# Side-chain requirements of a nanobody against Meloidogyne major sperm protein

The target was major sperm protein from Meloidogyne.

Target sequence: MESLSISPTIARCLSEGDHFYISIRNEGETRFAFKIKISNTAYYKVSENYGFVNPTSTKIIGILRLNGRPGNTKLCVCFATTQPNETQTPNSIIPQGSDGEFYKLIILKAVPHFEQNNALSNSVSDD

Starting nanobody, numbered sequentially rather than by an antibody scheme: QVQLQESGGGLVQPGGSLRLSCAASGTGSNLDNVGWYRQAPGKERELVASIIAGTWLYYAESVEGRFTISRDNVKNTLYLQMNSLKPEDTAMYYCRDVQARSWGQGTQVTVSS

Modelled complex:
Amino acid sequence: MESLSISPTIARCLSEGDHFYISIRNEGETRFAFKIKISNTAYYKVSENYGFVNPTSTKIIGILRLNGRPGNTKLCVCFATTQPNETQTPNSIIPQGSDGEFYKLIILKAVPHFEQNNALSNSVSDD
Amino acid sequence: QVQLQESGGGLVQPGGSLRLSCAASGTGSNLDNVGWYRQAPGKERELVASIIAGTWLYYAESVEGRFTISRDNVKNTLYLQMNSLKPEDTAMYYCRDVQARSWGQGTQVTVSS
Repeated sequence: MESLSISPTIARCLSEGDHFYISIRNEGETRFAFKIKISNTAYYKVSENYGFVNPTSTKIIGILRLNGRPGNTKLCVCFATTQPNETQTPNSIIPQGSDGEFYKLIILKAVPHFEQNNALSNSVSDD
Repeated sequence: QVQLQESGGGLVQPGGSLRLSCAASGTGSNLDNVGWYRQAPGKERELVASIIAGTWLYYAESVEGRFTISRDNVKNTLYLQMNSLKPEDTAMYYCRDVQARSWGQGTQVTVSS
């Protein structure tokens, strides 16, 4: 889906605690429902687990990293097409246990503060 | 480019209160993804409180119930109200705008008798 993108595809954060966001950008004419899946929920919380992204719109998802061990975590954004006047909730469209029609992947890379100290005004593309 | 200036730190007795301010200036500042961090000498920097996506609030367990993060979008200023301060809260406090990837220079909070 070239009209639907997420950024960044790799997000660096402090393993001792941090916050950041990801963007779901819909430049097309199709409305999507989305669901967020994280491979390790012990260290991450998201501002919105389910939602819609309207045509020509951008959805911002906040992500909280809790103090925990450094490492990489997979975050998948699962999508399903919806009609413009859809009245069902996103949970009904992509229910628990469903992965939707397709997904996009983000790698969350948590590193210790001492490994980021010389790059605290840093680029999130460093990975 | 977003610039951040912290103020409001100082010396306070245990049980006292302080309110930290972080004035944001420059293009692109909107305080939707912002937070307060602290670092005591010899310790790792830690996230204390944050606002994520404009509405989602987080507090570290060590400050829950004592600290309140807030913002004033007219003044473009982030606040941290710190009540019931303890010696363990002694640190340099920094504000951060995650979207702009900007840090302030810090304000010292010292809690001692």

All structures and outcomes described here were predicted by computation, and none was measured experimentally.

## CDR3 and the CDR2 tyrosine

The first mutant changed Q to M at position 99, in the binder's CDR3, and the modelled interface improved greatly. The starting design could not be placed reliably on the target, whereas the mutant adopted a defined pose with M99 against target Y21 and I60. A flexible, nonpolar side chain probably suited this aromatic and aliphatic patch better than a polar amide. M99 was carried forward.

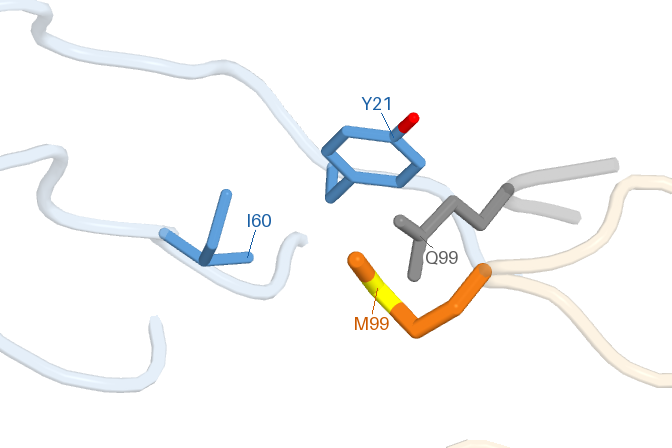
Q to M at position 99, with the old side chain in gray, the new one in orange, and target Y21 and I60 in blue. The close-ups each come from a single predicted structure, whose polar contacts are dashed; a bond that most other predictions lack is treated as absent in the text.

Substitution of Y to K at position 58, in CDR2, was strongly disfavored by the calculation relative to the best design so far. The tyrosine had rested on target L64 and L66, and with lysine no dependable binding mode emerged. A charged, narrow side chain was presumably a poor cover for two leucines, and Y58 was retained.

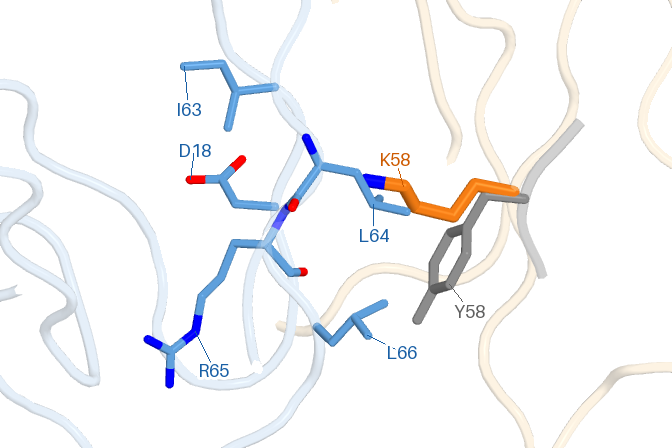
Y to K at position 58, overlaid on the earlier pose near target L64, R65 and L66.

In CDR3, R to K at position 96 was computed to be favorable. Like the arginine, the lysine formed a salt bridge with target D18 and a hydrogen bond to the backbone of target H19. Elsewhere, binder W56 gained contact with target L64. The smaller cation may have let the nanobody settle differently, although the local contacts alone did not explain the gain. K96 joined M99 in the best design so far.

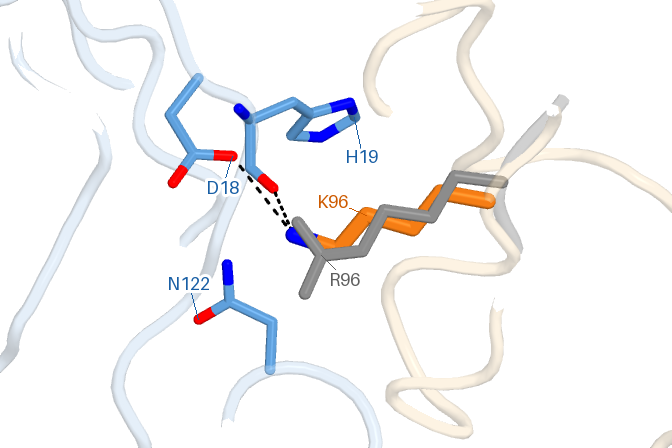
R to K at position 96, with target D18, H19 and N122.

The mutant carrying S to G at position 102, also in CDR3, was far inferior by the score. The serine had made no persistent contact with the target, yet the placement of the nanobody became uncertain without it. The contacts gave no explanation, though glycine might have made the loop too flexible. The serine was kept.

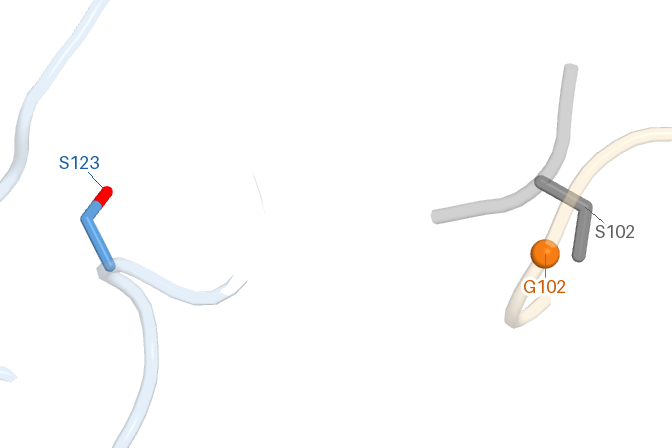
S to G at position 102, with target S123.

## Positions facing target H19, Y21 and L64

With N to P at position 33, in CDR1, the modelled interface deteriorated sharply. The asparagine had lain against target H19 and hydrogen bonded to it, while the mutant had no well-defined pose. Proline lacks a hydrogen-bonding side chain and restricts the backbone, and either property could have been responsible. The substitution was discarded.

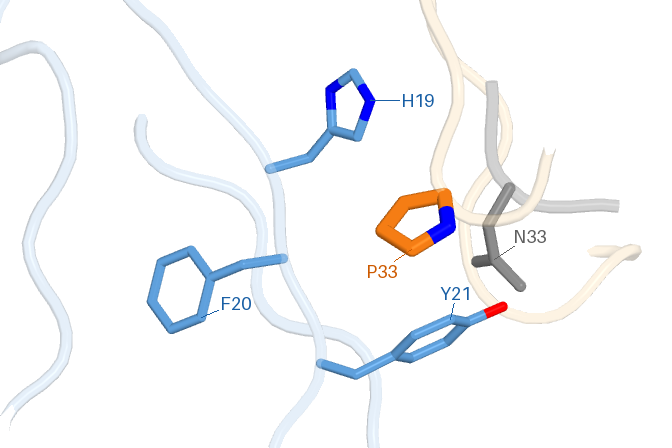
N to P at position 33, with target H19, F20 and Y21.

Changing M to E at position 99 was predicted to impair binding severely. The methionine's contact with target Y21 and I60 gave way to an unresolved arrangement, so M99 stayed. Both glutamine and glutamate had now fared poorly here, suggesting that the patch called for nonpolar character and that similar length was not enough.

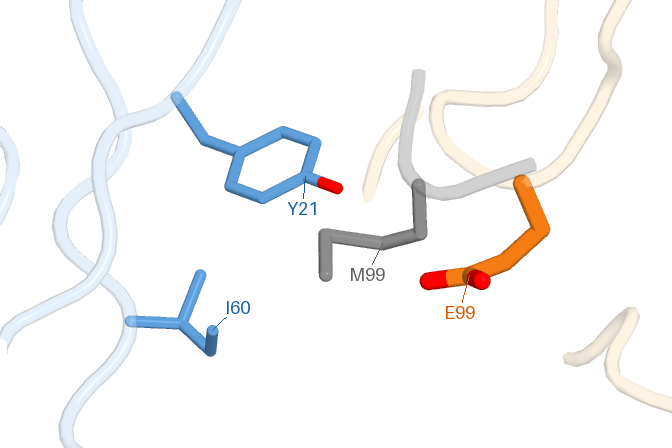
M to E at position 99, overlaid on the earlier pose beside target Y21 and I60.

The calculation also heavily disfavored Y to R at position 58. With the ring removed from target L64 and L66, the nanobody again lacked a credible placement, and the tyrosine was kept. Arginine's planar end group evidently did not make up for the ring, and together with the lysine result this pointed to a hydrophobic site ill suited to positive charge.

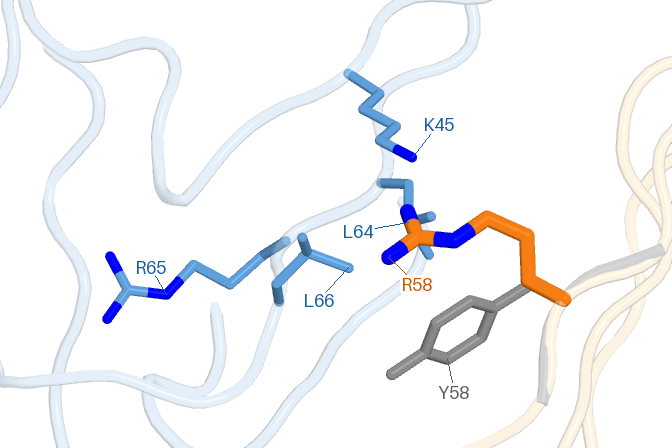
Y to R at position 58, overlaid on the earlier pose with target K45, L64, R65 and L66.

In CDR2, S to I at position 50 was computed to be highly unfavorable. The serine had both touched target H19 and hydrogen bonded to it, whereas the isoleucine mutant yielded no trustworthy complex and was set aside. The loss of the hydroxyl, crowding by a branched side chain, or both may have disturbed the fit around the histidine.

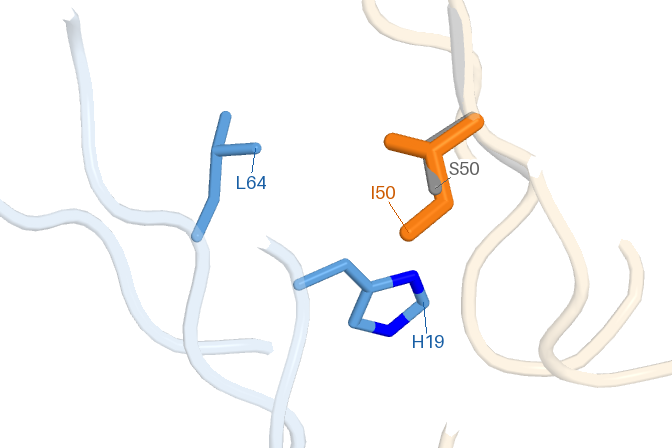
S to I at position 50, overlaid on the earlier pose near target H19 and L64.

## The loops near target I60, G62 and F20

The next mutant combined A to I at position 53, in CDR2, with R to N at position 101, in CDR3, and was superior by the score. A53 had only grazed target S47, but I53 lay against target I60 and G62. R101 had brushed target Y21, and N101 made no lasting contact. In addition, binder E44 gained contact with target F114 and binder I52 with target G62, while binder K96 lost its hydrogen bond to the backbone of target H19.

Fuller hydrophobic packing at position 53 was a plausible cause, but neither substitution was tested alone, so the credit could not be assigned. Both entered the best design so far.

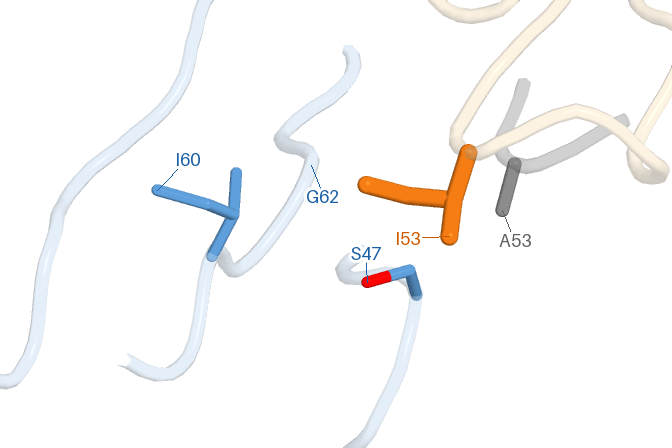
A to I at position 53, with target S47, I60 and G62.

After substitution of I to L at position 52, in CDR2, the modelled interface deteriorated greatly. The isoleucine had contacted target H19, G62 and L64. Leucine kept H19 and G62 but lost L64, and the hydrogen bond from binder N33 to target H19 also disappeared. Because the two isomers are similarly hydrophobic, the position of the branch appeared to matter. I52 was retained.

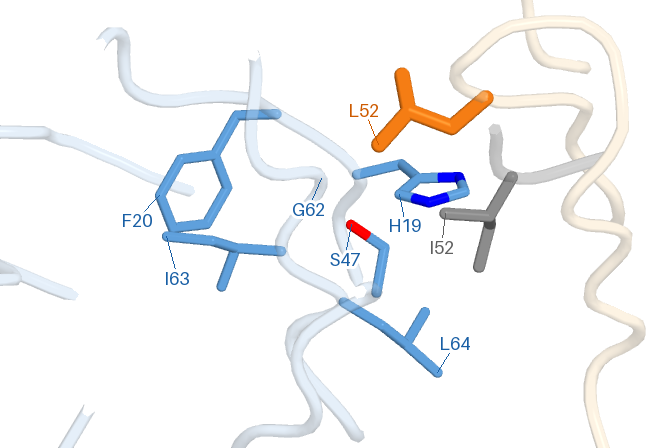
I to L at position 52, with target residues including H19, G62 and L64.

The CDR1 substitution V to F at position 34 was computed to be essentially neutral. Both side chains made only glancing contact with target H19, so the added bulk apparently contributed little to the interface. The best design so far kept its valine.

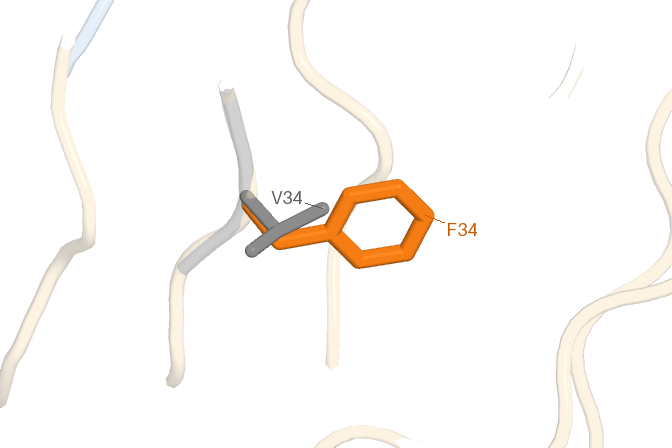
V to F at position 34, with no target residue near enough to be drawn.

In CDR3, V to K at position 98 was predicted to impair binding markedly. The valine had nestled against target H19 and F20, and the lysine mutant could not be positioned with confidence. Placing a long, charged side chain against these rings was probably costly, and V98 remained.

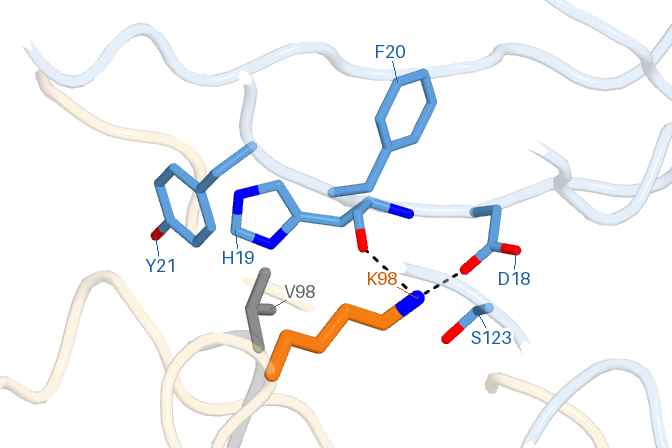
V to K at position 98, with target D18, H19, F20 and Y21 among the residues drawn.

## CDR2 and its neighboring loops

A mutant with S to L at position 50 was much inferior by the score and was not kept. As with isoleucine, replacing the serine that hydrogen bonded to target H19 left the pose undetermined. Two differently branched residues had now behaved alike, which implied a need for small size, a hydroxyl, or both.

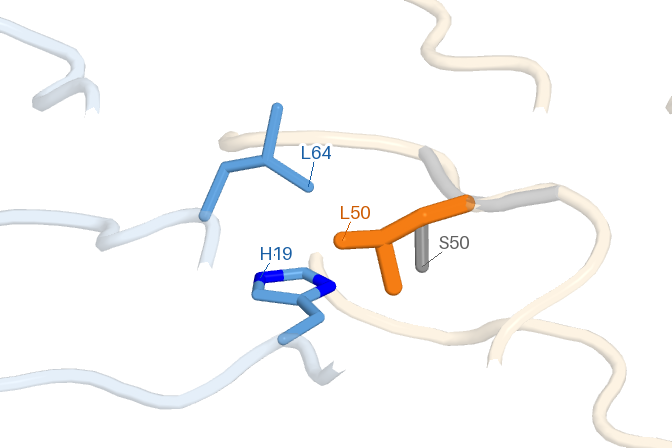
S to L at position 50, overlaid on the earlier pose beside target H19 and L64.

Substitution of W to T at position 56, in CDR2, was strongly disfavored by the calculation. The tryptophan had spread across target K45, V46, S47 and L64, and no reliable complex was found with threonine. The short side chain presumably could not span the surface covered by the indole, so W56 was preserved.

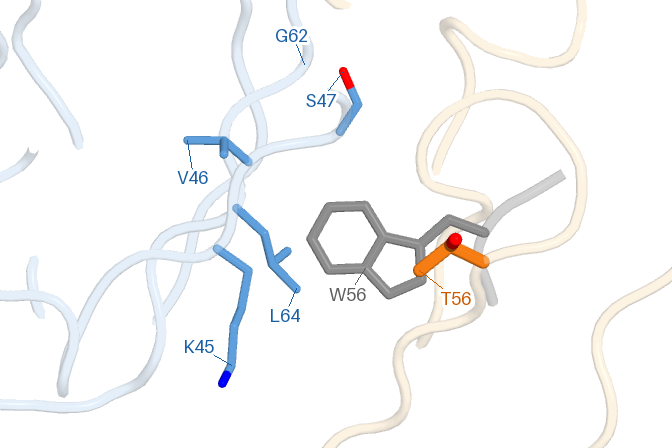
W to T at position 56, with target K45, V46, S47, G62 and L64.

Changing I to L at position 53 left the design about level by the score. Leucine maintained contact with target I60 but not G62, and the salt bridge between binder K96 and target D18 was lost. The contacts did not explain why these losses cost so little, but position 53 seemed more tolerant of shape than position 52. I53 stayed in place.

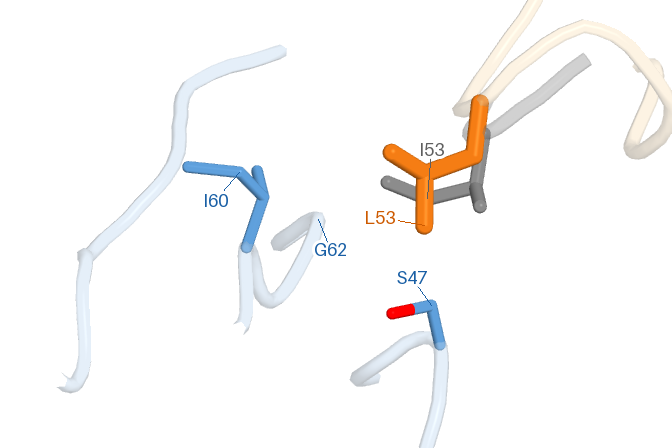
I to L at position 53, with target S47, I60 and G62.

Together, N to Q at position 33 and I to S at position 52 were computed to be very unfavorable. N33 had hydrogen bonded to target H19, and I52 had contacted target H19, G62 and L64. The double mutant had no settled orientation and was discarded. A longer amide may have misplaced the hydrogen bond, or serine may have left a gap, but the effects could not be separated.

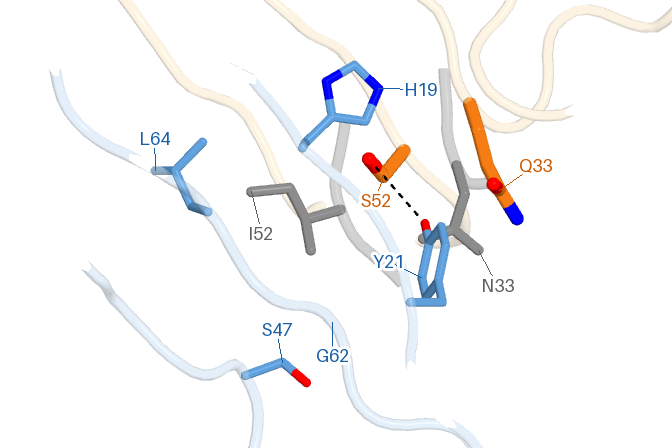
N to Q at position 33 and I to S at position 52, with target H19, Y21, S47, G62 and L64.

When I to S at position 53 was paired with V to F at position 98, the modelled interface deteriorated severely. I53 had met target I60 and G62, and V98 had met target H19 and F20, but the mutant gave no convincing pose. Lost nonpolar surface at position 53 and crowding at position 98 were both possible causes. Neither substitution was adopted.

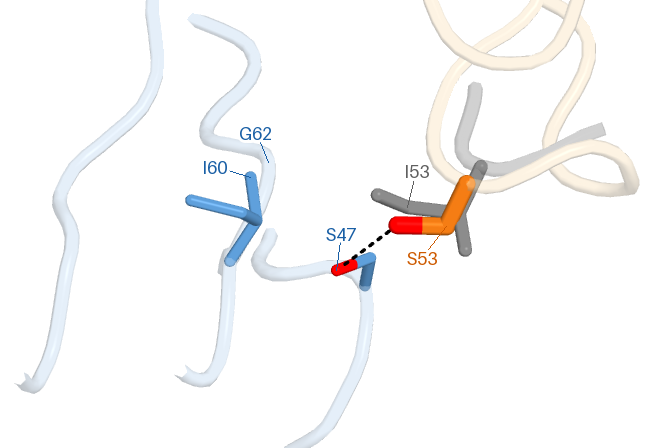
I to S at position 53, with target S47, I60 and G62.

## The interface as a whole

The best design overall carried A to I at position 53, R to K at position 96, Q to M at position 99 and R to N at position 101. It was far superior to the starting design by the score, and its interface was predicted with confidence.

Final sequence: QVQLQESGGGLVQPGGSLRLSCAASGTGSNLDNVGWYRQAPGKERELVASIIIGTWLYYAESVEGRFTISRDNVKNTLYLQMNSLKPEDTAMYYCKDVMANSWGQGTQVTVSS

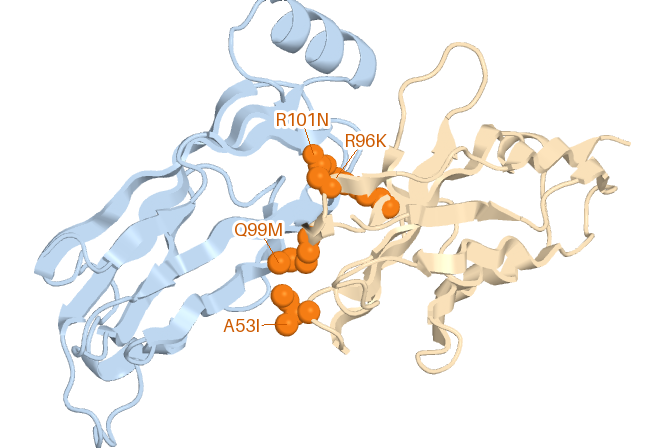
The final complex, with the target in pale blue, the binder in pale orange, and side chains that differ from the start as orange spheres.

Part of the modelled interface came from framework residues, whose preferences went untested. Binder Y37 hydrogen bonded to target D18 and the H19 backbone, binder E44 to the backbone of target H113 and F114, and the backbone of binder L47 to that of target G17. Binder R45 lay against target L14 and H113, and binder E46 against target E16.

In the loops, the predictions favored a binder that surrounded target H19 with small hydrogen-bonding residues, N33 and S50, and β-branched nonpolar ones, I52 and V98. They also favored hydrophobic cover for the adjacent surface: methionine at position 99 over target Y21 and I60, isoleucine or leucine at position 53 beside target I60, and the aromatic W56 and Y58 around target L64. Opposite target D18, lysine was preferred to arginine at position 96. The changes to avoid, according to the predictions, were positive charge at positions 58 and 98, glutamine or glutamate at 99, bulky aliphatic residues at 50, leucine at 52, a small residue at 56, proline at 33 and glycine at 102.